# Reshaping a nanobody against a helical face of a nucleotidyltransferase domain

The surface covered by this binder is mostly helical. Small, greasy side chains line much of it, acidic residues sit among them, and loops form its edges. It belongs to a nucleotidyltransferase domain-containing protein from unclassified Treponema, and the binder is a nanobody. Every structure and binding effect described here was computed, not observed in an experiment.

Target sequence: MDTPSLDPVIATLLAELRASLGPAIREVWLFGSRARGDAQDGSDYDLLVVANGEVSDLKRKVQDAEWACMELHNALVSSIVYTEAQWDERKQTPFGWNIQREGKLVA

Starting nanobody sequence: QVQLQESGGGLVQPGGSLRLSCAASGSVSSIYAMGWYRQPPGKQREWVATILKSGGINYADSVKGRFAISRDNAKNTVYLQMNDLKPEDTAVYYCNALQKGSVSWGQGTQVTVSS

Predicted structure:
């Protein structure tokens, strides 16, 4: 479930999300070029955060965590935030299939 | 990079207490966050608690109210006070430390809660 990450940017994002949301975090997926292994230096991190809570509050806390990644690592993290119910629905779309096929579950 | 050494594990009866320590050495001045994780027998490693340099703290639901994370900045050591221990708390406990450009892990300390 909670797989330790060797990537410091992902570790920073997770540390911030853990501090602010704790157990409300359900799943965190890395996708895009960094999940595929074809990222170049400086490529964005594409993350999906699945969490319990009110969506606007979740997005604000995820934005704070993205900001920490920029400040500490000069890394741009672009996150999509879903509740568990929203993710259950989006799993059955081409977007959701792509994440489940190519993504890496990081928390 | 930092080196981390966990200590304080052991065998304890249900209801008992233990205090784990995670001492950091090396390039410790830039540690951004530290955390505790545990790996129960036959299970995946799971998050337990986090403390940020800024002071933000949170816990997994299963330990909230029983465990307390704290930090001694002079000693570069993070503690996990574990109270009211239960058999399901049996695991190898790991600490980690996050800095710019690196994540470091300790080798773990065994906690066994058994009658």

Residues are numbered sequentially along each chain as shown, not by an antibody scheme.

In the starting model, Y32 in the binder's CDR1 lay against the target's T12, E16 and L72 and hydrogen-bonded to E16. L52 and N58 in CDR2 met the target around A15, A19 and G22. In CDR3, L98 rested on A11 and T12, K100 on L72, and V103 on P8. Framework residues R45, W47, D61 and W105 reached the loops and the chain's beginning.

Each step below was compared with the best design so far, called the parent.

## 1. Y32T + G56P

As for Y32T + G56P, the binder was predicted to end up binding far worse, so the parent was kept. Y32 sat in CDR1, touching T12, E16 and L72 of the target and hydrogen-bonding to E16. G56, in CDR2, only grazed A19. With both mutations, the model no longer placed either residue reliably on the target. Threonine keeps a hydroxyl but has no ring to cover the helices, which may have mattered. Proline's stiffness may have too, and the pair cannot be separated.

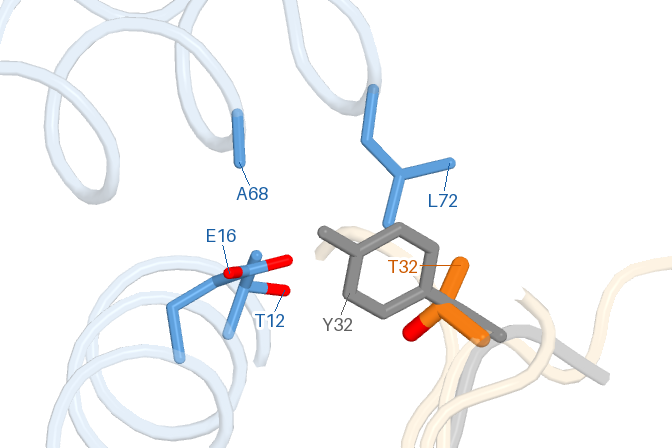
Y32T with the variant laid onto the earlier design's pose, near target residues T12, E16, A68 and L72; the old side chain is gray, the new one orange and the target's residues blue. Dashes in these pictures mark polar contacts in a single prediction; the discussion ignores those that don't recur across predictions.

## 2. G56R + K100R

The binder bearing G56R + K100R was predicted to outperform the parent by a wide margin, and it became the new parent. In CDR2, R56 now lay against the target's A19, which glycine had hardly met. In CDR3, K100 had rested on L72; R100 kept that contact and added side-chain hydrogen bonds to the backbone of E71 and L72. The binder's W105 also gained contacts with M1 and S5, including a hydrogen bond to the backbone of S5. Arginine can form more hydrogen bonds than lysine, a likely advantage at position 100, but the two mutations share the credit.

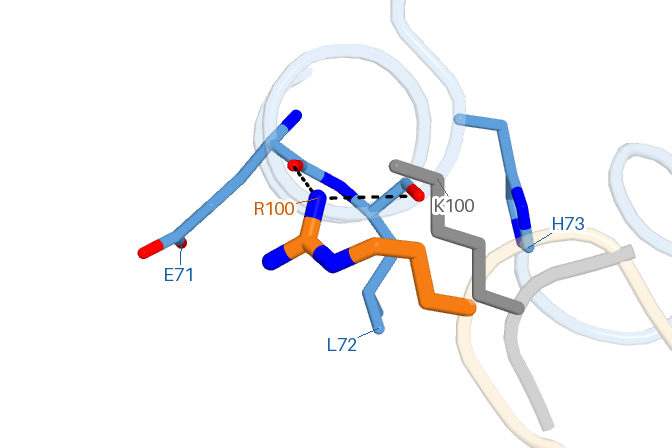
K100R near target residues E71, L72 and H73.

## 3. Y32E + L98F

The Y32E + L98F variant was predicted to bind the target far worse, and the parent stayed in place. Y32 had been hydrogen-bonding to E16 and touching L72, while L98 in CDR3 rested on A11. Neither replacement had a dependable position in the new model. E32 would bring a negative charge towards the target's own acidic E16, a probable source of repulsion. Whether the larger ring at position 98 also did harm cannot be told from this pair.

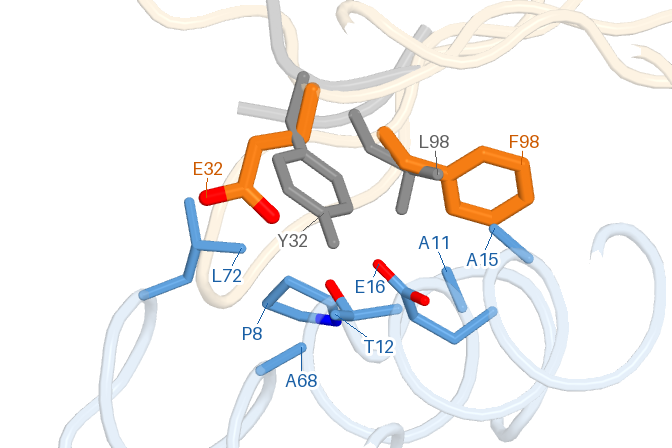
Y32E and L98F, with the variant laid onto the earlier design's pose, near target residues P8, A11, T12, A15, E16, A68 and L72.

## 4. S54T

What the S54T variant was predicted to do to binding, relative to the parent, was essentially nothing. The parent was not replaced. S54 lies in CDR2 but had no lasting contact with the target, and neither did T54. Serine and threonine are both small and carry a hydroxyl, so a mild swap away from the interface would be expected to change little.

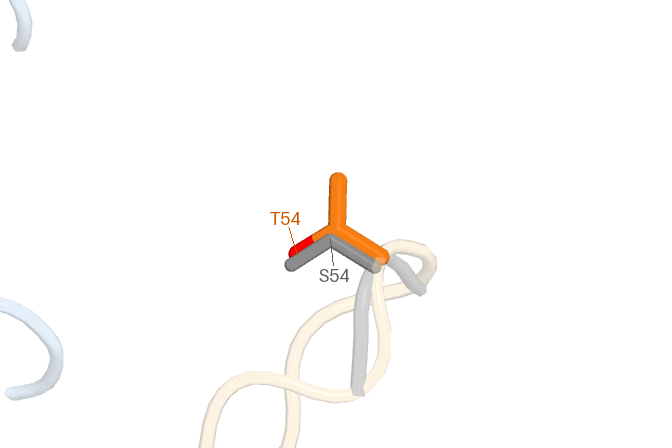
S54T, with no target residue close enough to be drawn.

## 5. A33L

As for A33L, the binder was predicted to end up binding far worse, and the parent carried on unchanged. A33, in CDR1, came only just within reach of the target's A15. Leucine left the modelled interface there unsettled, with no contact that could be trusted. The likeliest reason is size: the longer side chain may not fit where alanine did.

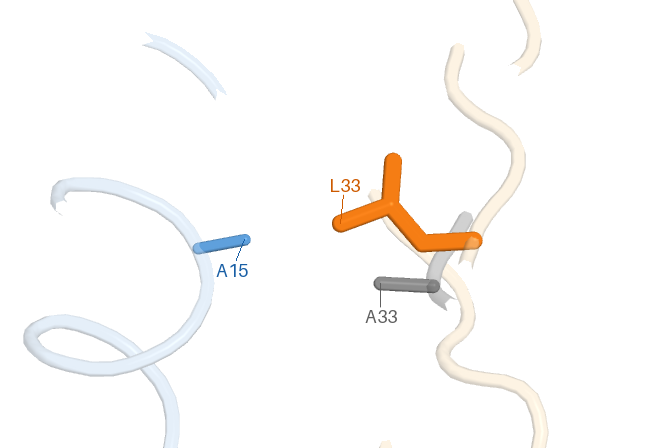
A33L near target residue A15.

## 6. L98E

The binder bearing L98E was predicted to underperform the parent by a wide margin, so the parent remained. L98 had been resting on A11, a small nonpolar residue on a target helix. The model gave E98 no reliable place against the target. A charged side chain gains nothing from a greasy neighbor and pays a cost for losing water, which probably explains the drop.

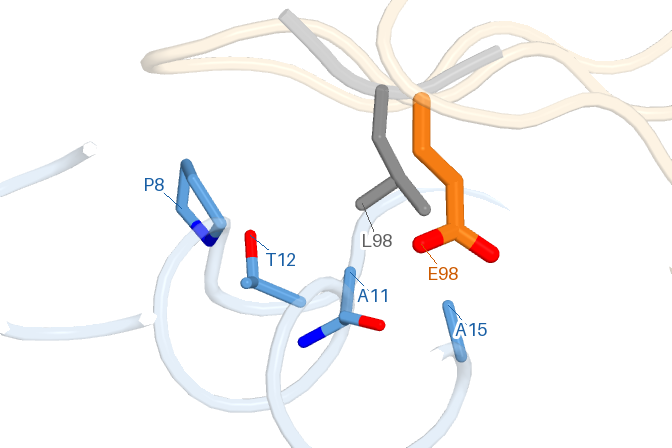
L98E near target residues P8, A11, T12 and A15.

## 7. Y32L

The Y32L variant was predicted to bind the target far worse, and it was not carried forward. Here CDR1 position 32 was tested alone. Tyrosine had joined a hydrogen bond to E16 with contact on L72; for leucine, no arrangement at the interface could be trusted. Leucine is nonpolar and could suit L72, but it cannot hydrogen-bond to E16 through its side chain, and that loss may be what counted.

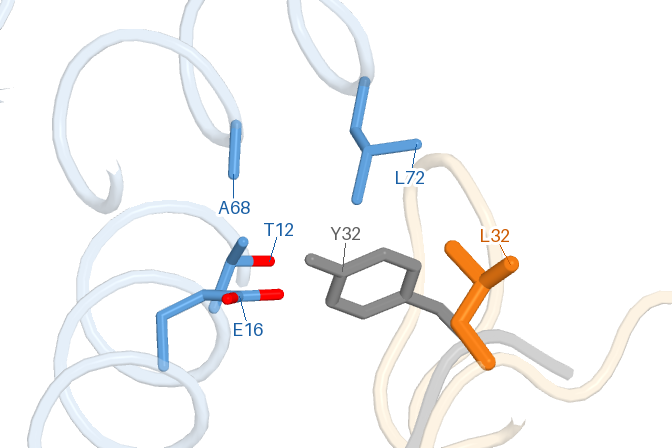
Y32L near target residues T12, E16, A68 and L72.

## 8. R56H

What the R56H variant was predicted to do to binding, relative to the parent, was reduce it severely. The parent kept R56. This CDR2 arginine had been lying against A19, whereas H56 scarcely reached it. Elsewhere, the binder's W105 lost its contact with S5 and its hydrogen bond to that residue's backbone. Histidine is shorter than arginine, which plausibly accounts for the weaker local contact; the change at W105 is harder to trace.

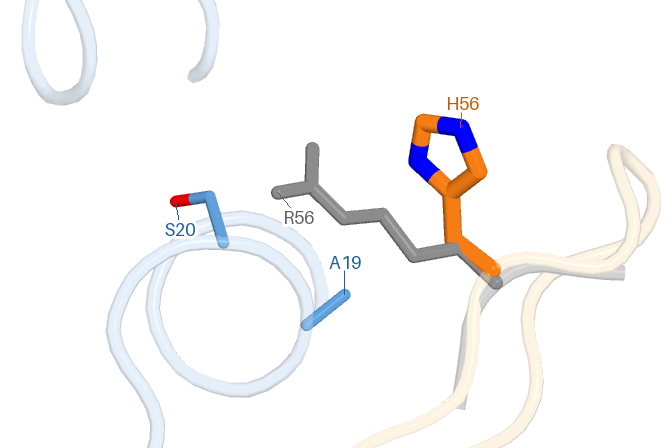
R56H near target residues A19 and S20.

## 9. M34N

As for M34N, the binder was predicted to end up binding better, and this variant became the new parent. Position 34 is in CDR1, yet neither methionine nor asparagine had a lasting contact with the target. The visible gain was elsewhere: the binder's framework R45 formed a salt bridge with the target's D2. Any benefit from N34 was therefore probably indirect, and the contacts do not show how it arose.

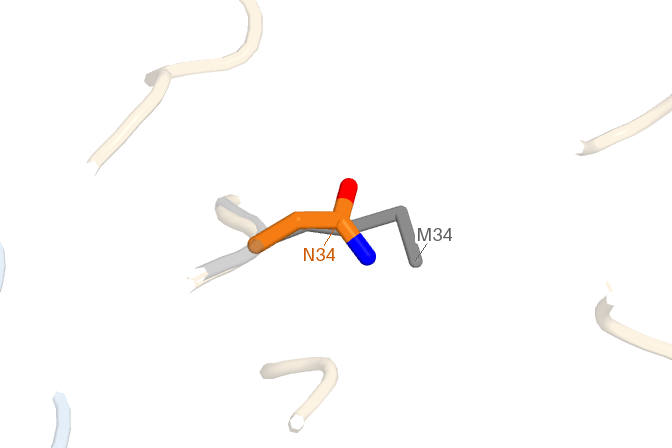
M34N, with no target residue close enough to be drawn.

## 10. Y32F

The binder bearing Y32F was predicted to underperform the parent by a wide margin, so Y32 was retained. Phenylalanine kept the ring and still rested on T12 and L72, but the hydrogen bond to E16 and the contact with that residue were gone. R45 also lost its salt bridge with D2 and its hydrogen bond to S5, and L52 lost its contact with A15. Since the mutation removes only a hydroxyl, that group's link to E16 appears important to the modelled interface.

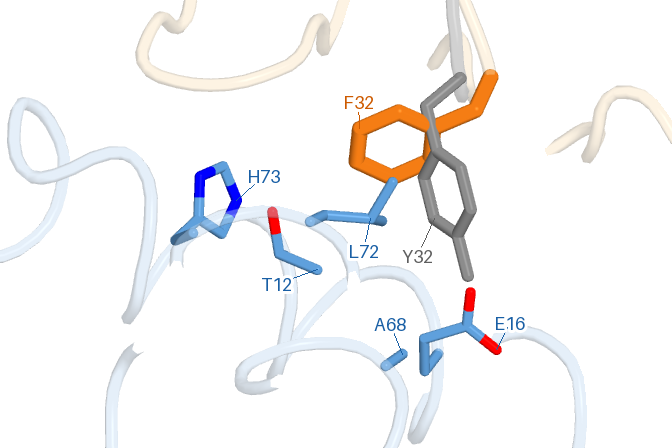
Y32F near target residues T12, E16, A68, L72 and H73.

## 11. V103I

The V103I variant was predicted to bind the target worse, and the parent held its place. V103, in CDR3, touched L6, P8 and A11 on the target. I103 kept only L6. Both side chains are nonpolar, so the extra bulk of isoleucine is the more likely culprit, perhaps by disturbing a close fit.

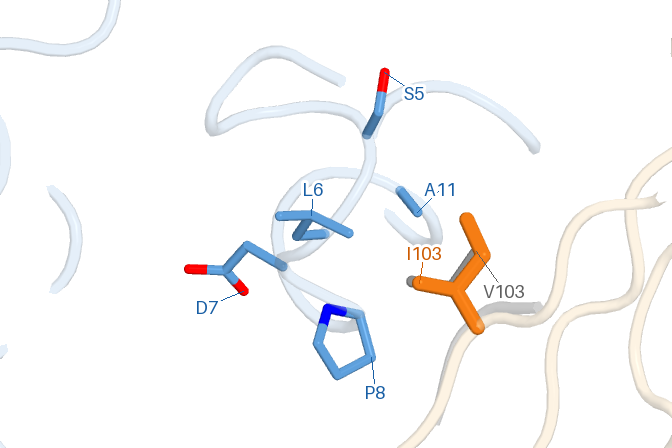
V103I near target residues S5, L6, D7, P8 and A11.

## 12. R100T + G101K

What the R100T + G101K variant was predicted to do to binding, relative to the parent, was reduce it. The parent went forward unaltered. R100 had hydrogen-bonded to the backbone of E71 and L72 while resting on L72; T100 made only marginal contact with L72 and H73. Next door, position 101 kept its own backbone hydrogen bond to H73, and the lysine side chain added contact with that residue. Threonine's shorter reach probably cost more than K101 returned, though the paired mutations leave this uncertain.

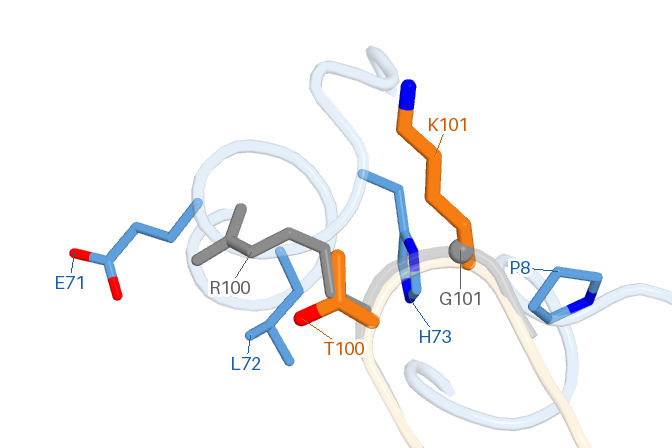
R100T and G101K near target residues P8, E71, L72 and H73.

## 13. V103F

As for V103F, the binder was predicted to end up binding far worse, leaving the parent as it was. Valine's contacts with L6, P8 and A11 gave way to a model in which F103 had no dependable position. Phenylalanine is nonpolar too, so its much larger size is the likely problem in this part of the interface.

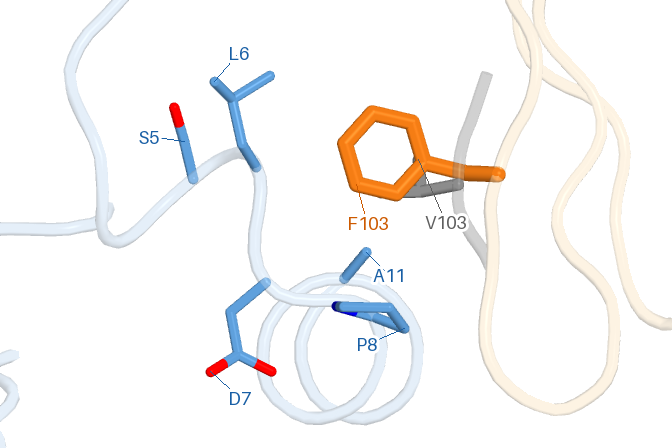
V103F near target residues S5, L6, D7, P8 and A11.

## 14. L98I

The binder bearing L98I was predicted to outperform the parent and took its place. I98 kept the CDR3 contacts that L98 had made with A11 and T12. At the same time, the binder's T50 gained contact with A15, and its framework Y94 with M1. Leucine and isoleucine are equally greasy and similar in size, so the difference in branching may have allowed a slightly better fit.

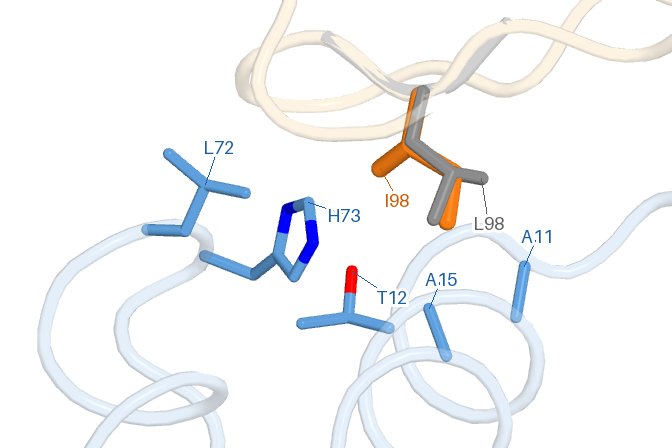
L98I near target residues A11, T12, A15, L72 and H73.

## 15. V103L

The V103L variant was predicted to bind the target worse, and V103 was kept. L103 still touched L6, P8 and A11, so local contacts alone do not explain the result. Farther off, Y94 lost M1, and R100 lost its hydrogen bond to the backbone of L72. The larger leucine may have shifted its surroundings slightly.

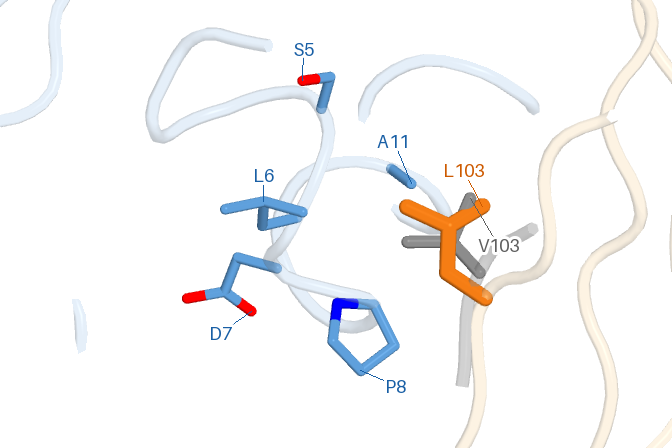
V103L near target residues S5, L6, D7, P8 and A11.

## 16. A33V

What the A33V variant was predicted to do to binding, relative to the parent, was reduce it severely. The parent therefore kept A33. V33 made fuller contact with A15 than alanine had, and the binder's R56 formed a salt bridge with E16. Against that, R45 lost its salt bridge with D2, W47 its contact with G22, and R56 its contact with S20. Even modest added bulk at this CDR1 position seems to have pushed other contacts out of place.

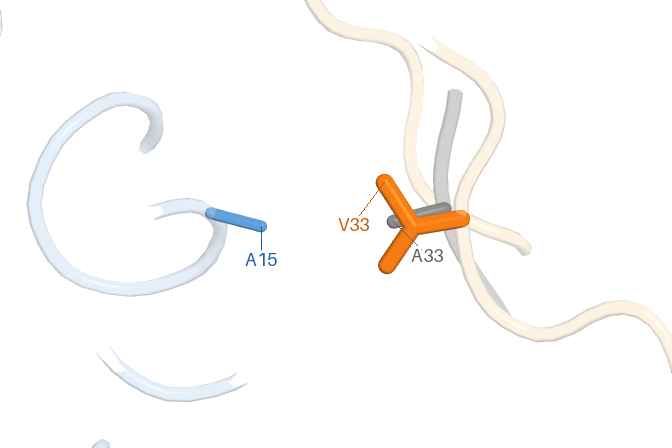
A33V near target residue A15.

## 17. R56H

As for R56H, tried again on the newer parent, the binder was predicted to end up binding worse, and R56 stayed. Arginine had been lying against A19 and S20; histidine barely reached A19. R45 also lost its salt bridge with D2. Histidine's shorter reach is again the simplest explanation for the local loss.

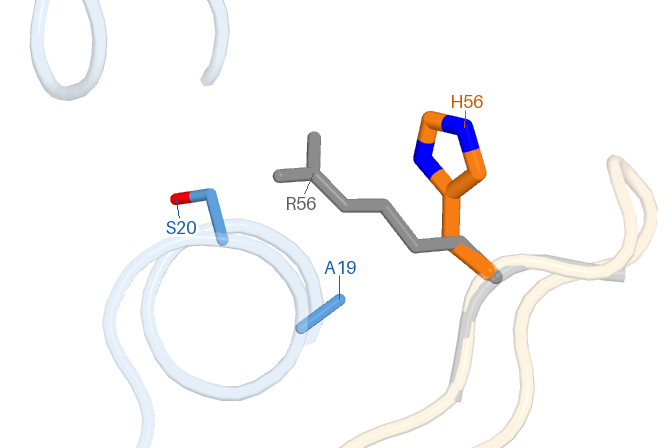
R56H near target residues A19 and S20.

## The final design

The overall best was the parent left after the last step. It carries M34N, G56R, L98I and K100R, and its predicted binding is far better than that of the starting nanobody.

Final nanobody sequence: QVQLQESGGGLVQPGGSLRLSCAASGSVSSIYANGWYRQPPGKQREWVATILKSGRINYADSVKGRFAISRDNAKNTVYLQMNDLKPEDTAVYYCNAIQRGSVSWGQGTQVTVSS

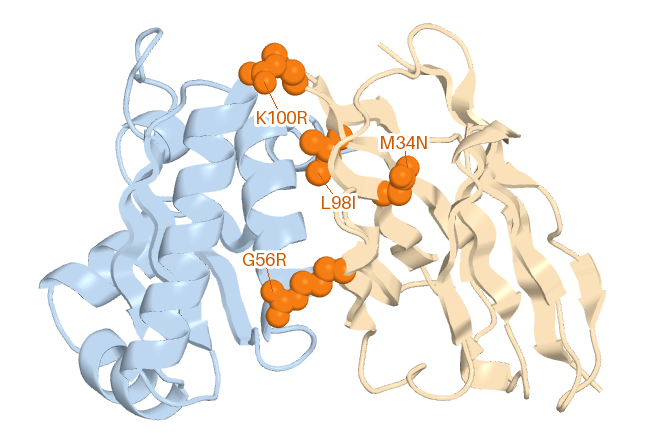
The whole final complex, with the target pale blue, the binder pale orange and the side chains that differ from the start shown as orange spheres.

## What this target wants from a binder

The predictions favor tyrosine at position 32, where a ring covers T12 and L72 and a hydroxyl reaches E16. Phenylalanine and leucine, each tested alone, both fell far short. Threonine and glutamate did too, but in company with other mutations.

Around A11, the predictions favor compact, nonpolar side chains: isoleucine at 98, ahead of leucine, and valine at 103. Glutamate at 98 is one to avoid, as is anything larger than valine at 103. Beside A15, position 33 should stay alanine, since both valine and leucine were heavily penalized.

Arginine is favored at 56, where histidine did worse on two different parents, and at 100, where it can bond to the backbone of E71 and L72. The support at 100 is less certain, because both tests there included a second mutation.

Residues away from the target deserve a look as well. Asparagine at 34 was favored without touching it, while position 54 accepted threonine with little change. The contacts of W47, N58 and W105 look useful in the final model, but those residues were never mutated, so their importance remains untested.